The binder covered a largely helical face of the target, a lysozyme inhibitor LprI family protein from Pseudomonadaceae. This surface combined exposed isoleucines and aromatic rings with charged and polar side chains and a short, glycine-rich loop. The structures and outcomes reported here were computed with a structural model and, although plausible, were not verified by measurement.

Target sequence: MYRKSAATFFLAGAFAGVAHAASMKESICNSASNEGEMYQCLKHQLNTADSTLNKSYKTLVARYKNNGTQQAQGAKPQDIYLKKAQIAWIRFRDESCDFETYEAITGSGFGTIYTACLLEKTLERVNYLQWYVEHP

Starting sequence of the 82-residue minibinder: MREMSPLYRELLERYIERRRAAAGGGGSAASRALARINRELRQLLARAKERIYDDDDDDDDDLDRLQALTSEIIDLLYRASQ

Backbone model:
Amino acid sequence: MYRKSAATFFLAGAFAGVAHAASMKESICNSASNEGEMYQCLKHQLNTADSTLNKSYKTLVARYKNNGTQQAQGAKPQDIYLKKAQIAWIRFRDESCDFETYEAITGSGFGTIYTACLLEKTLERVNYLQWYVEHP
Amino acid sequence: MREMSPLYRELLERYIERRRAAAGGGGSAASRALARINRELRQLLARAKERIYDDDDDDDDDLDRLQALTSEIIDLLYRASQ
Repeated sequence: MYRKSAATFFLAGAFAGVAHAASMKESICNSASNEGEMYQCLKHQLNTADSTLNKSYKTLVARYKNNGTQQAQGAKPQDIYLKKAQIAWIRFRDESCDFETYEAITGSGFGTIYTACLLEKTLERVNYLQWYVEHP
Repeated sequence: MREMSPLYRELLERYIERRRAAAGGGGSAASRALARINRELRQLLARAKERIYDDDDDDDDDLDRLQALTSEIIDLLYRASQ
């Protein structure tokens, strides 16, 4: 059976080997041929990234609550700083995307453009948290 | 520097051009409705962030709720912009 073998080369495999994570959105969403396909691809990628983000965050919170390390005098527990950073990052993402997409706000493709902005920043945050997940 | 898909870049450029062309009197009922919906959705996200910020006891659900709200809001933005 020779059909589909070349077409099933999701170049997602390239990201596995060399890990300058070319954005998964770039690989997958580059095949979209109209705005509806682009939106659906970006939404799917954002939902996936959000799920990974939330899992990563929960893993780190649990790890830092259970850390046996002494807290510095006057410092909050480490998981509290992570929570504060995550809340600040969510605000940063949303305000940055409001700023970056300002020119598009009255256009028919605004939802797609806004979703792409959220995805890009969420992937950056996932990479940030994943480093800590992988280096306990 | 960000790499954007060519389709996304084209969409962004097209909407900037439309905005420039409509500068004097470009408000359509659809454009005004879209701007109102976008403002209301941003306000809703701000309230969701405030709720997460104030809730110290149950982080596990707050981010999941924010994810679900974000997903609903981007669908509304997409449908409103069709």

In the starting model, binder helix 2 met target Asp94, Asp98, Ile105 and Phe110, while helix 3 ran from target Lys58 past Tyr39 to the loop. Below, target residues are identified as such, and all others belong to the binder.

## Design 1

Ser5Asp/Asn38Val/Leu45Tyr yielded a binder predicted to be equivalent to the running best, the starting design. Val38 in helix 2 lost the asparagine's hydrogen bond to the backbone of target Ile105 but still rested against that residue and target Phe110, suggesting that the bond was dispensable. Positions 5 and 45 made no lasting contact.

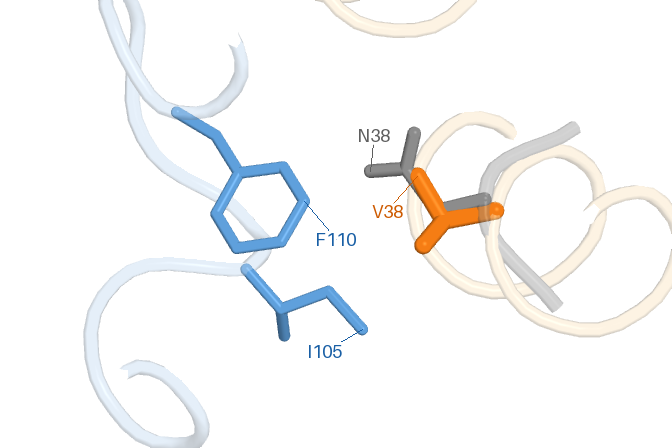
Asn38Val beside target Ile105 and Phe110, with the old side chain in gray, the new one in orange and target residues in blue. Dashes in these pictures mark polar contacts in a single prediction; some don't hold up in repeat predictions, and the text doesn't count them.

## Design 2

Arg18Lys/Asp60Asn/Ser81Glu was likely detrimental to binding and gave no reliable pose. Ser81 in helix 3 had hydrogen-bonded to the backbone of target Ser108, where a longer, charged glutamate may have fitted poorly. Arg18 had made no lasting contact and Asp60 had only grazed target Lys58, but no mutation was tested alone.

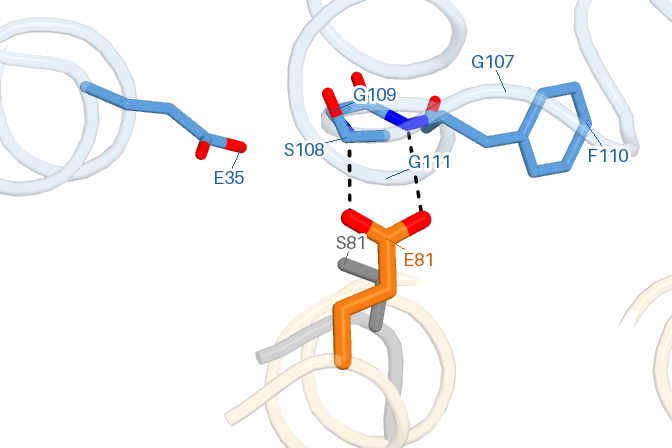
Ser81Glu near target Glu35 and the stretch from Gly107 to Gly111.

## Design 3

With Arg2Ala/Ser31Ala, predicted affinity matched the running best. Position 2 in helix 1 stayed clear of the target, and position 31 in helix 2 only brushed target Thr106 as either residue. Neither original side chain appeared to contribute much.

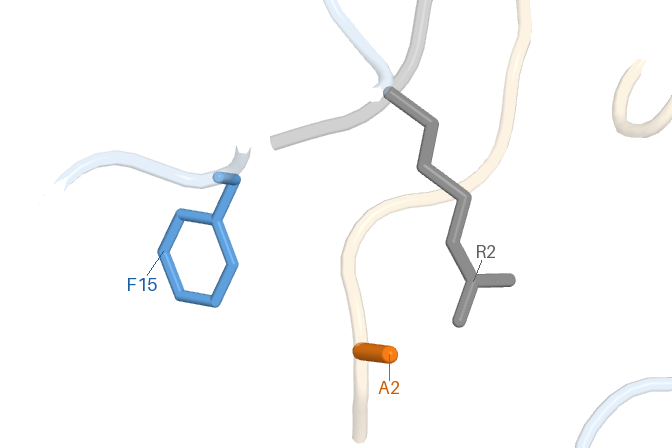
Arg2Ala, shown with target Phe15.

## Design 4

Tyr53Phe/Leu77Phe/Tyr78Asp yielded a far looser predicted binder, which could not be placed reliably. Loop residue Tyr53 had touched target Ile87. In helix 3, Leu77 had lain against target Phe110 and Tyr114, and Tyr78 against target Tyr39. Replacing a ring with a small carboxylate plausibly removed useful packing, although crowding by Phe77 could also have contributed.

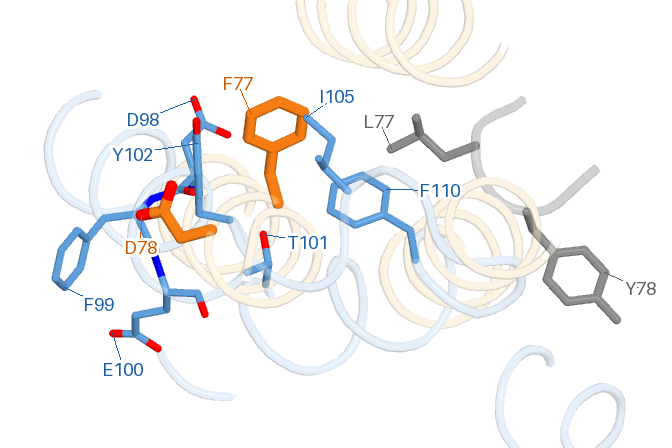
Tyr78Asp and Leu77Phe overlaid on the earlier pose, with target residues including Tyr102, Ile105 and Phe110.

## Design 5

Tyr15Thr/Ile52Asn was likely neutral for binding. Neither original residue had held the target, and Asn52 only skimmed target Ile80 and Lys83. The pose shifted, sacrificing helix 2's salt bridges to target Asp94 and Asp98, while Tyr53 reached target Ile80 and Asp56 paired with target Lys65. These changes may have offset each other.

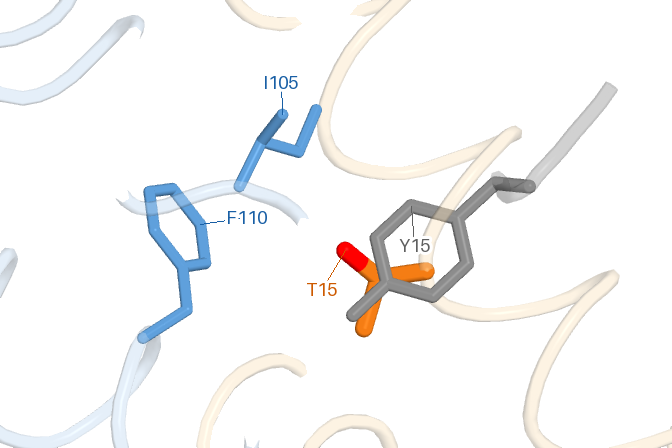
Tyr15Thr, shown with target Ile105 and Phe110.

## Design 6

With Asn38His/Tyr78Arg/Gln82Trp, predicted affinity fell far below the running best, and no dependable pose emerged. The ring that had met target Tyr39 was again missing, and a flexible, charged arginine was probably a poor substitute. His38 and the bulky terminal Trp82 could also have interfered near the target loop.

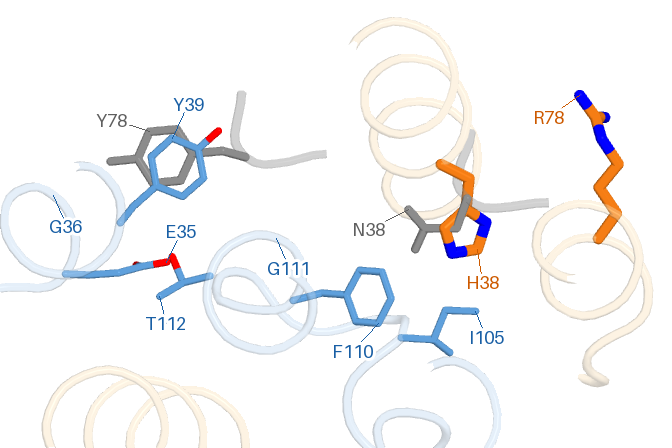
Tyr78Arg and Asn38His overlaid on the earlier pose, near target Tyr39, Ile105 and Phe110.

## Design 7

Arg42Lys/Ala48Met yielded a far tighter predicted binder and became the running best. In helix 2, Lys42 gave up the arginine's salt bridge to target Asp98, while Met48 reached target Ile87, which alanine had not. The pose shifted, bringing Tyr8, Leu11 and Tyr15 of helix 1 against target Asp98, Tyr102 and Ile105, respectively. Salt bridges to target Asp94 and Lys58 also disappeared, so added packing seemed to outweigh lost charge pairs. Neither mutation could be credited separately.

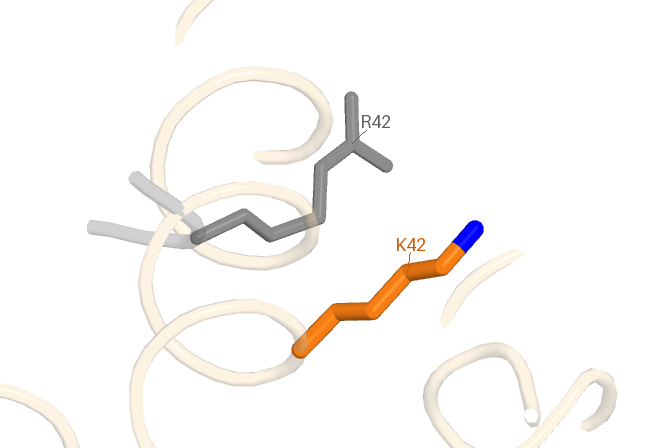
Arg42Lys, with no target residue close enough to be drawn.

## Design 8

Leu7Tyr/Arg18Asn/Tyr78Ser was likely very detrimental to binding, leaving the pose undetermined. Leu7 had been marginal to the interface, whereas Arg18 had touched target Thr106. Serine was too small to reproduce the contact of Tyr78 with target Tyr39, adding to the evidence that this ring mattered.

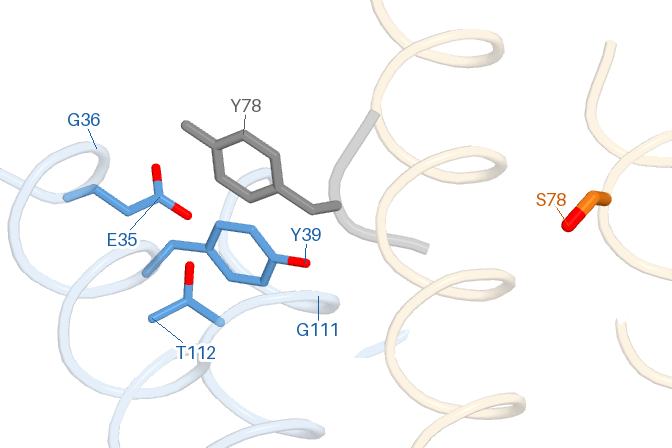
Tyr78Ser overlaid on the earlier pose, near target Glu35, Gly36 and Tyr39.

## Design 9

With Arg18Asp/Ile74Leu, predicted affinity decreased relative to the running best. Asp18 lost the loop's contact with target Thr106. In helix 3, Leu74 stayed against target Tyr39 and Thr115 but exchanged target Lys43 for Leu118 as the pose shifted. Leucine branches farther from the backbone than isoleucine and may have fitted less well, although Asp18 could have shared the cost.

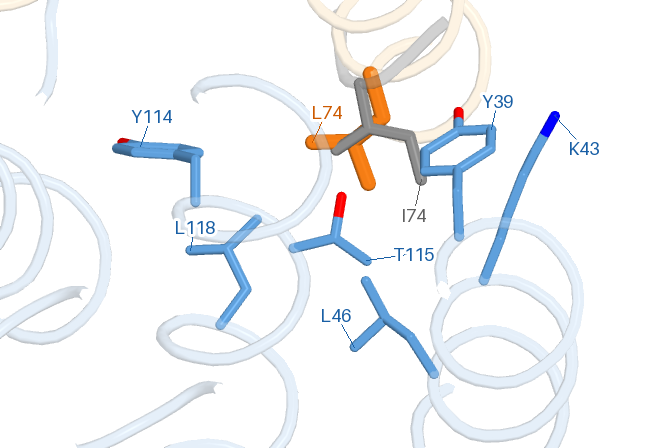
Ile74Leu among target Tyr39, Lys43, Thr115 and Leu118.

## Design 10

Tyr8Glu/Ile52Ser/Gln67Asn yielded a looser predicted binder. Glu8 lost the tyrosine's contacts with target Asp94 and Asp98, which would tend to repel it. Ile52, by then nestled among target Ile80, Lys83, Lys84 and Ile87, became a serine that scarcely reached them. The shorter Asn67 in helix 3 lost hydrogen bonds to target Ser51 and the backbone of target Asn47. Any of these losses could have contributed.

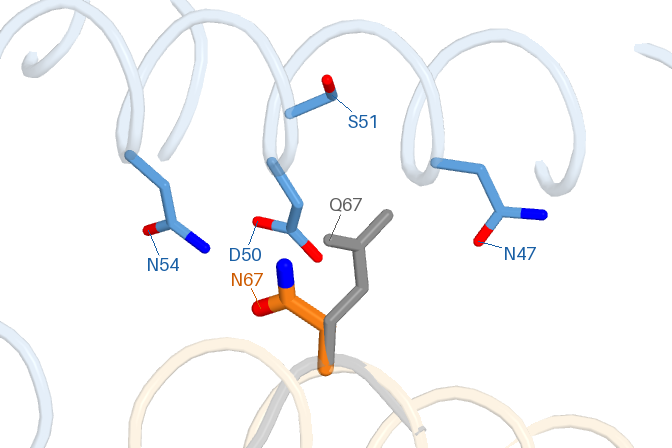
Gln67Asn beside target Asn47, Asp50, Ser51 and Asn54.

## Design 11

Met48Val/Gln67His/Tyr78Asn was likely very detrimental to binding, and the model found no convincing pose. Valine lacked methionine's reach toward target Ile87, histidine was unlikely to copy glutamine's hydrogen-bond geometry, and asparagine offered target Tyr39 no ring. Every substitution of Tyr78 had thus accompanied a large predicted loss, though always alongside other mutations.

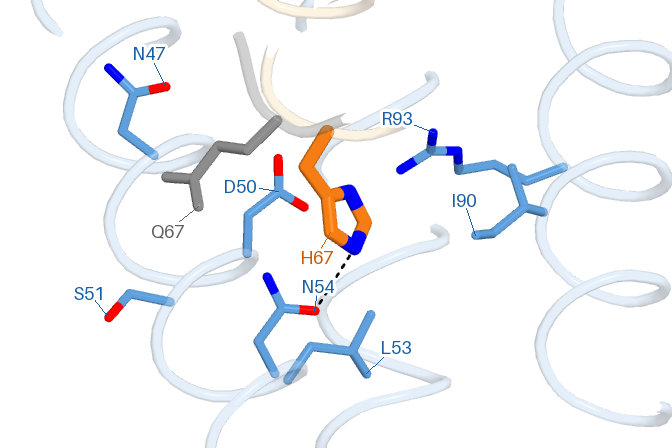
Gln67His near target Asn47, Asp50, Ser51 and Asn54.

## Design 12

With Asn38Arg/Ala46Arg/Lys49Ala, predicted affinity increased, and this design became the running best. All three sites lay in helix 2. Arg38 formed a salt bridge with target Asp98, where Asn38 had no longer been making contact. Ala49 settled against target Ile87, which lysine had only grazed, and Arg46 merely brushed target Arg91. Helix 1 shifted, moving Tyr8 onto target Ile113 and Ala116. The charge pair and closer nonpolar fit were plausible contributors, but were not separated.

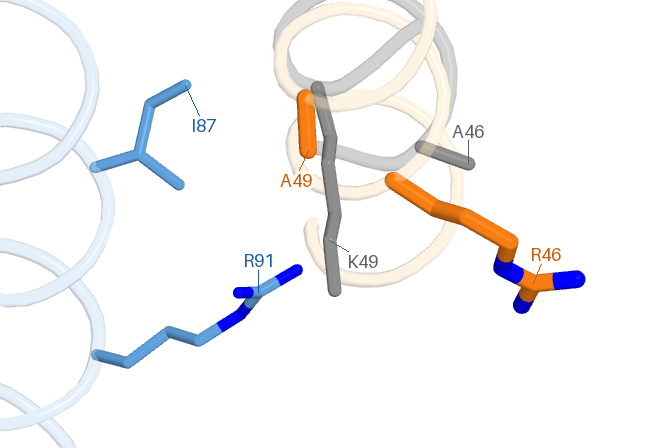
Lys49Ala and Ala46Arg beside target Ile87 and Arg91.

## Design 13

Arg18Asp/Leu63Thr yielded a far looser predicted binder. Asp18 retained a hydrogen bond to target Ser108. In helix 3, Leu63 had lain across target Asn54, Tyr57 and Lys58, and threonine replaced the packing against the lysine with a hydrogen bond. Tyr8 and Leu45 also lost target Ala116 and Arg91, respectively. Reduced nonpolar contact may have been responsible, although the charge reversal at position 18 could not be excluded.

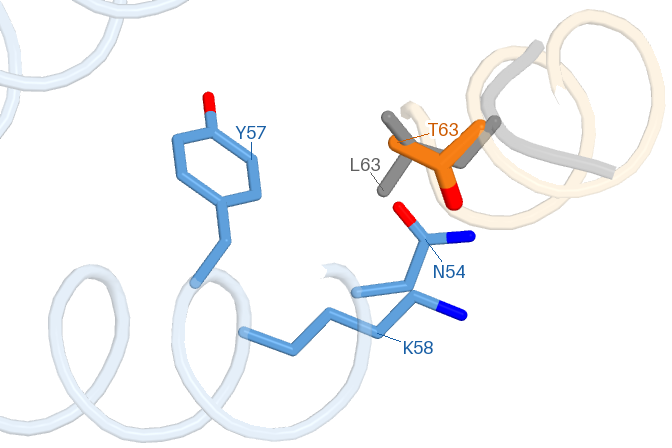
Leu63Thr beside target Asn54, Tyr57 and Lys58.

## Design 14

Glu17Arg/Asp54Glu/Leu63Thr was likely very detrimental to binding, and the binder adopted a different pose. Arg17 stayed off the target, and loop residue Glu54 reached target Ile87. Thr63 kept only target Asn54, consistent with a small, polar side chain holding this end of helix 3 less well than leucine.

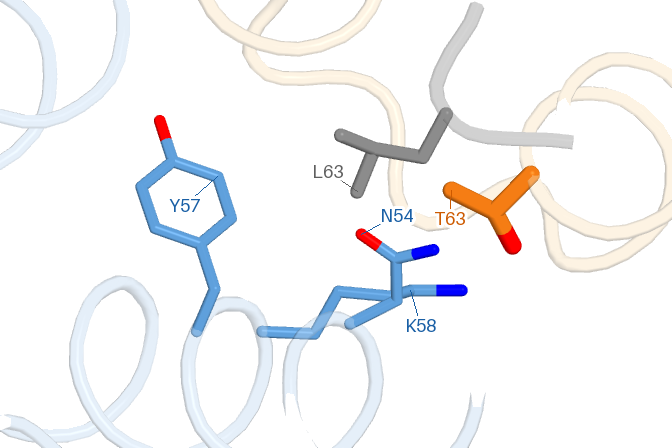
Leu63Thr, shown with target Asn54, Tyr57 and Lys58.

## Design 15

With Ala33Glu/Leu77Ile, predicted affinity matched the running best. Glu33 in helix 2 made no lasting contact. Ile77 preserved the packing against target Phe110 and Tyr114 and added target Gly111, while a shift in pose moved the side chain of Ile74 from target Tyr39 to Tyr114. This aromatic patch apparently accepted either aliphatic isomer.

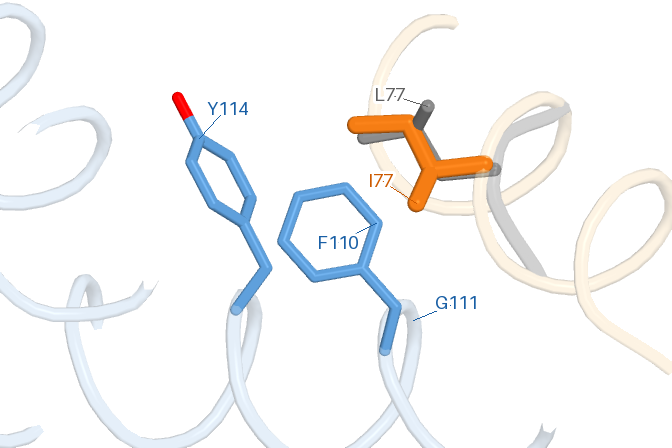
Leu77Ile against target Phe110, Gly111 and Tyr114.

## Design 16

Glu50Ile/Asp54Glu/Ile74Leu yielded a far looser predicted binder with a different pose. Ile50 in helix 2 met target Ile87 and Arg91, and Glu54 also touched target Ile87. Leu74 kept its backbone hydrogen bond to target Tyr39, but its side chain left target Tyr39, Lys43 and Thr115 for Tyr114 and Leu118. The new contacts apparently did not compensate for the original arrangement.

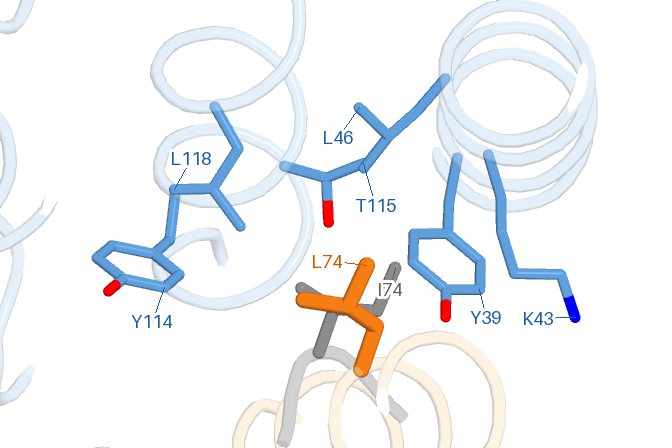
Ile74Leu, shown with target Tyr39, Lys43, Tyr114, Thr115 and Leu118.

## Design 17

Met1Leu/Asp57Lys was likely neutral for binding. Both loop positions remained off the interface, which probably explained why even a charge reversal was tolerated. A shift brought Ile16 against target Gly109 and Ile113 and let Thr70 hydrogen-bond to target Arg93, without a clear predicted benefit.

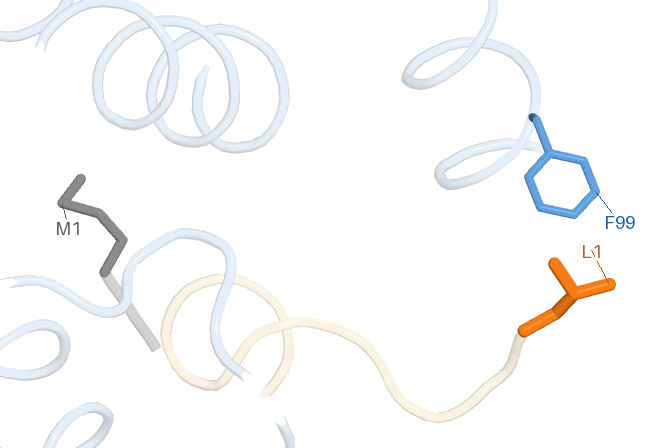
Met1Leu, shown with target Phe99.

## Design 18

With Glu50Ile/Leu63Thr, predicted affinity decreased relative to the running best. Ile50 made no lasting contact. Thr63 kept leucine's neighbors and added a hydrogen bond to target Lys58, so the contacts alone did not explain the decline. However, every design carrying Thr63 had fared worse, suggesting that leucine's larger nonpolar surface mattered.

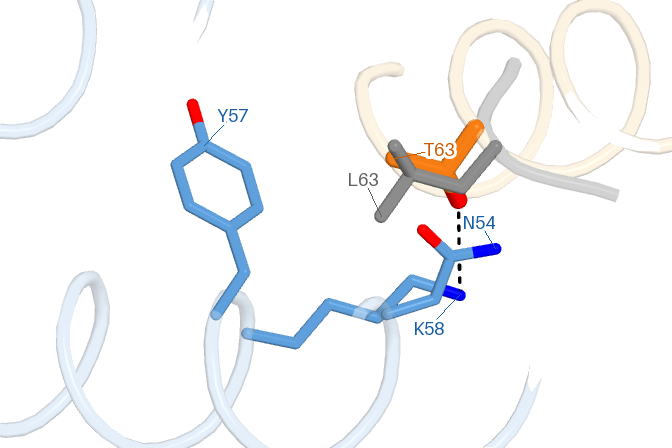
Leu63Thr against target Asn54, Tyr57 and Lys58.

## Design 19

Leu44Ser/Leu45Ile/Ile74Leu yielded a far looser predicted binder. Position 44 stayed off the target, while Ile45 lost leucine's packing against target Ile90 and Arg91. Leu74 again moved toward target Tyr114 and Leu118. In the shifted pose, Lys42 replaced Arg38 as the partner of target Asp98, and Met48 and Ile52 lost target Ile87 and Ile80, respectively. Side-chain shape seemed important, although these mutations were not separated.

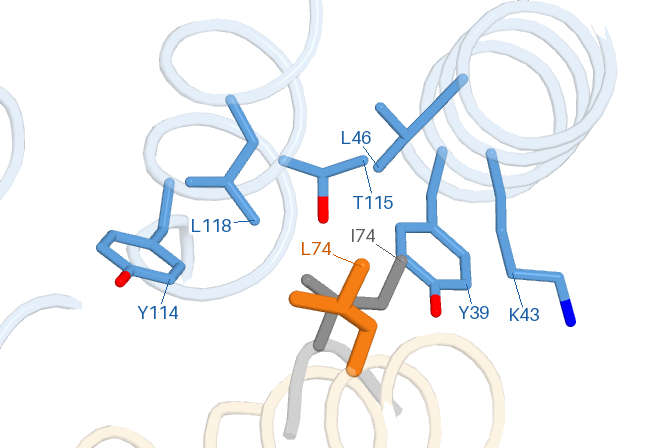
Ile74Leu near target Tyr39, Lys43, Tyr114 and Leu118.

## Best design and target preferences

Design 12 was the best overall and was predicted to bind far better than the start, with a confidently modelled interface. It carried Arg42Lys/Ala48Met from design 7 together with Asn38Arg/Ala46Arg/Lys49Ala.

Final sequence: MREMSPLYRELLERYIERRRAAAGGGGSAASRALARIRRELKQLLRRMAERIYDDDDDDDDDLDRLQALTSEIIDLLYRASQ

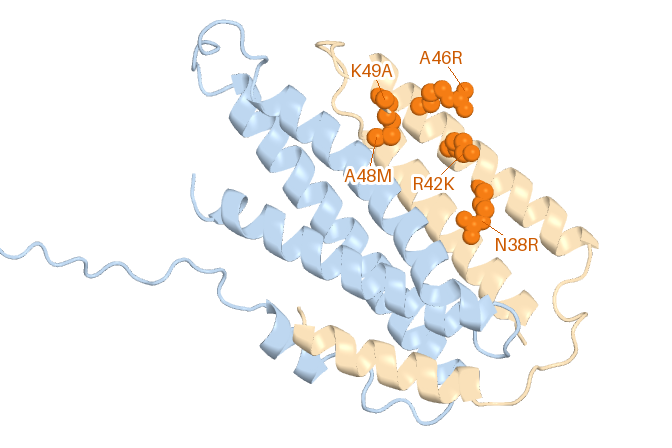
The final complex, with the target in pale blue, the binder in pale orange and side chains that differ from the start as orange spheres.

Along helix 3, the predictions favored leucine at 63 against target Tyr57 and Lys58, isoleucine at 74 against target Tyr39, Lys43 and Thr115, and tyrosine at 78 against target Tyr39. Either leucine or isoleucine at 77 suited target Phe110 and Tyr114. Polar support came from Gln67, long enough to reach target Asn47 and Ser51, from Asp75 paired with target Lys43, and from the small Ser81 beside the target loop.

Elsewhere, the predictions favored nonpolar side chains at Leu45, Met48, Ala49 and Ile52 over the patch around target Ile80, Ile87 and Ile90, along with Arg38 opposite target Asp98. Helix 1 added packing through Tyr8 and Leu12 on target Ile113, and Arg18 hydrogen-bonded to target Ser108.

The predictions disfavored small or charged replacements for Tyr78, threonine at 63, leucine at 74 and, less clearly, changes to Arg18, Gln67 or Ser81. Because mutations always came in groups, these preferences remained inferences. Overall, the models favored well-fitted nonpolar packing, and new hydrogen bonds or salt bridges did not reliably make up for its loss.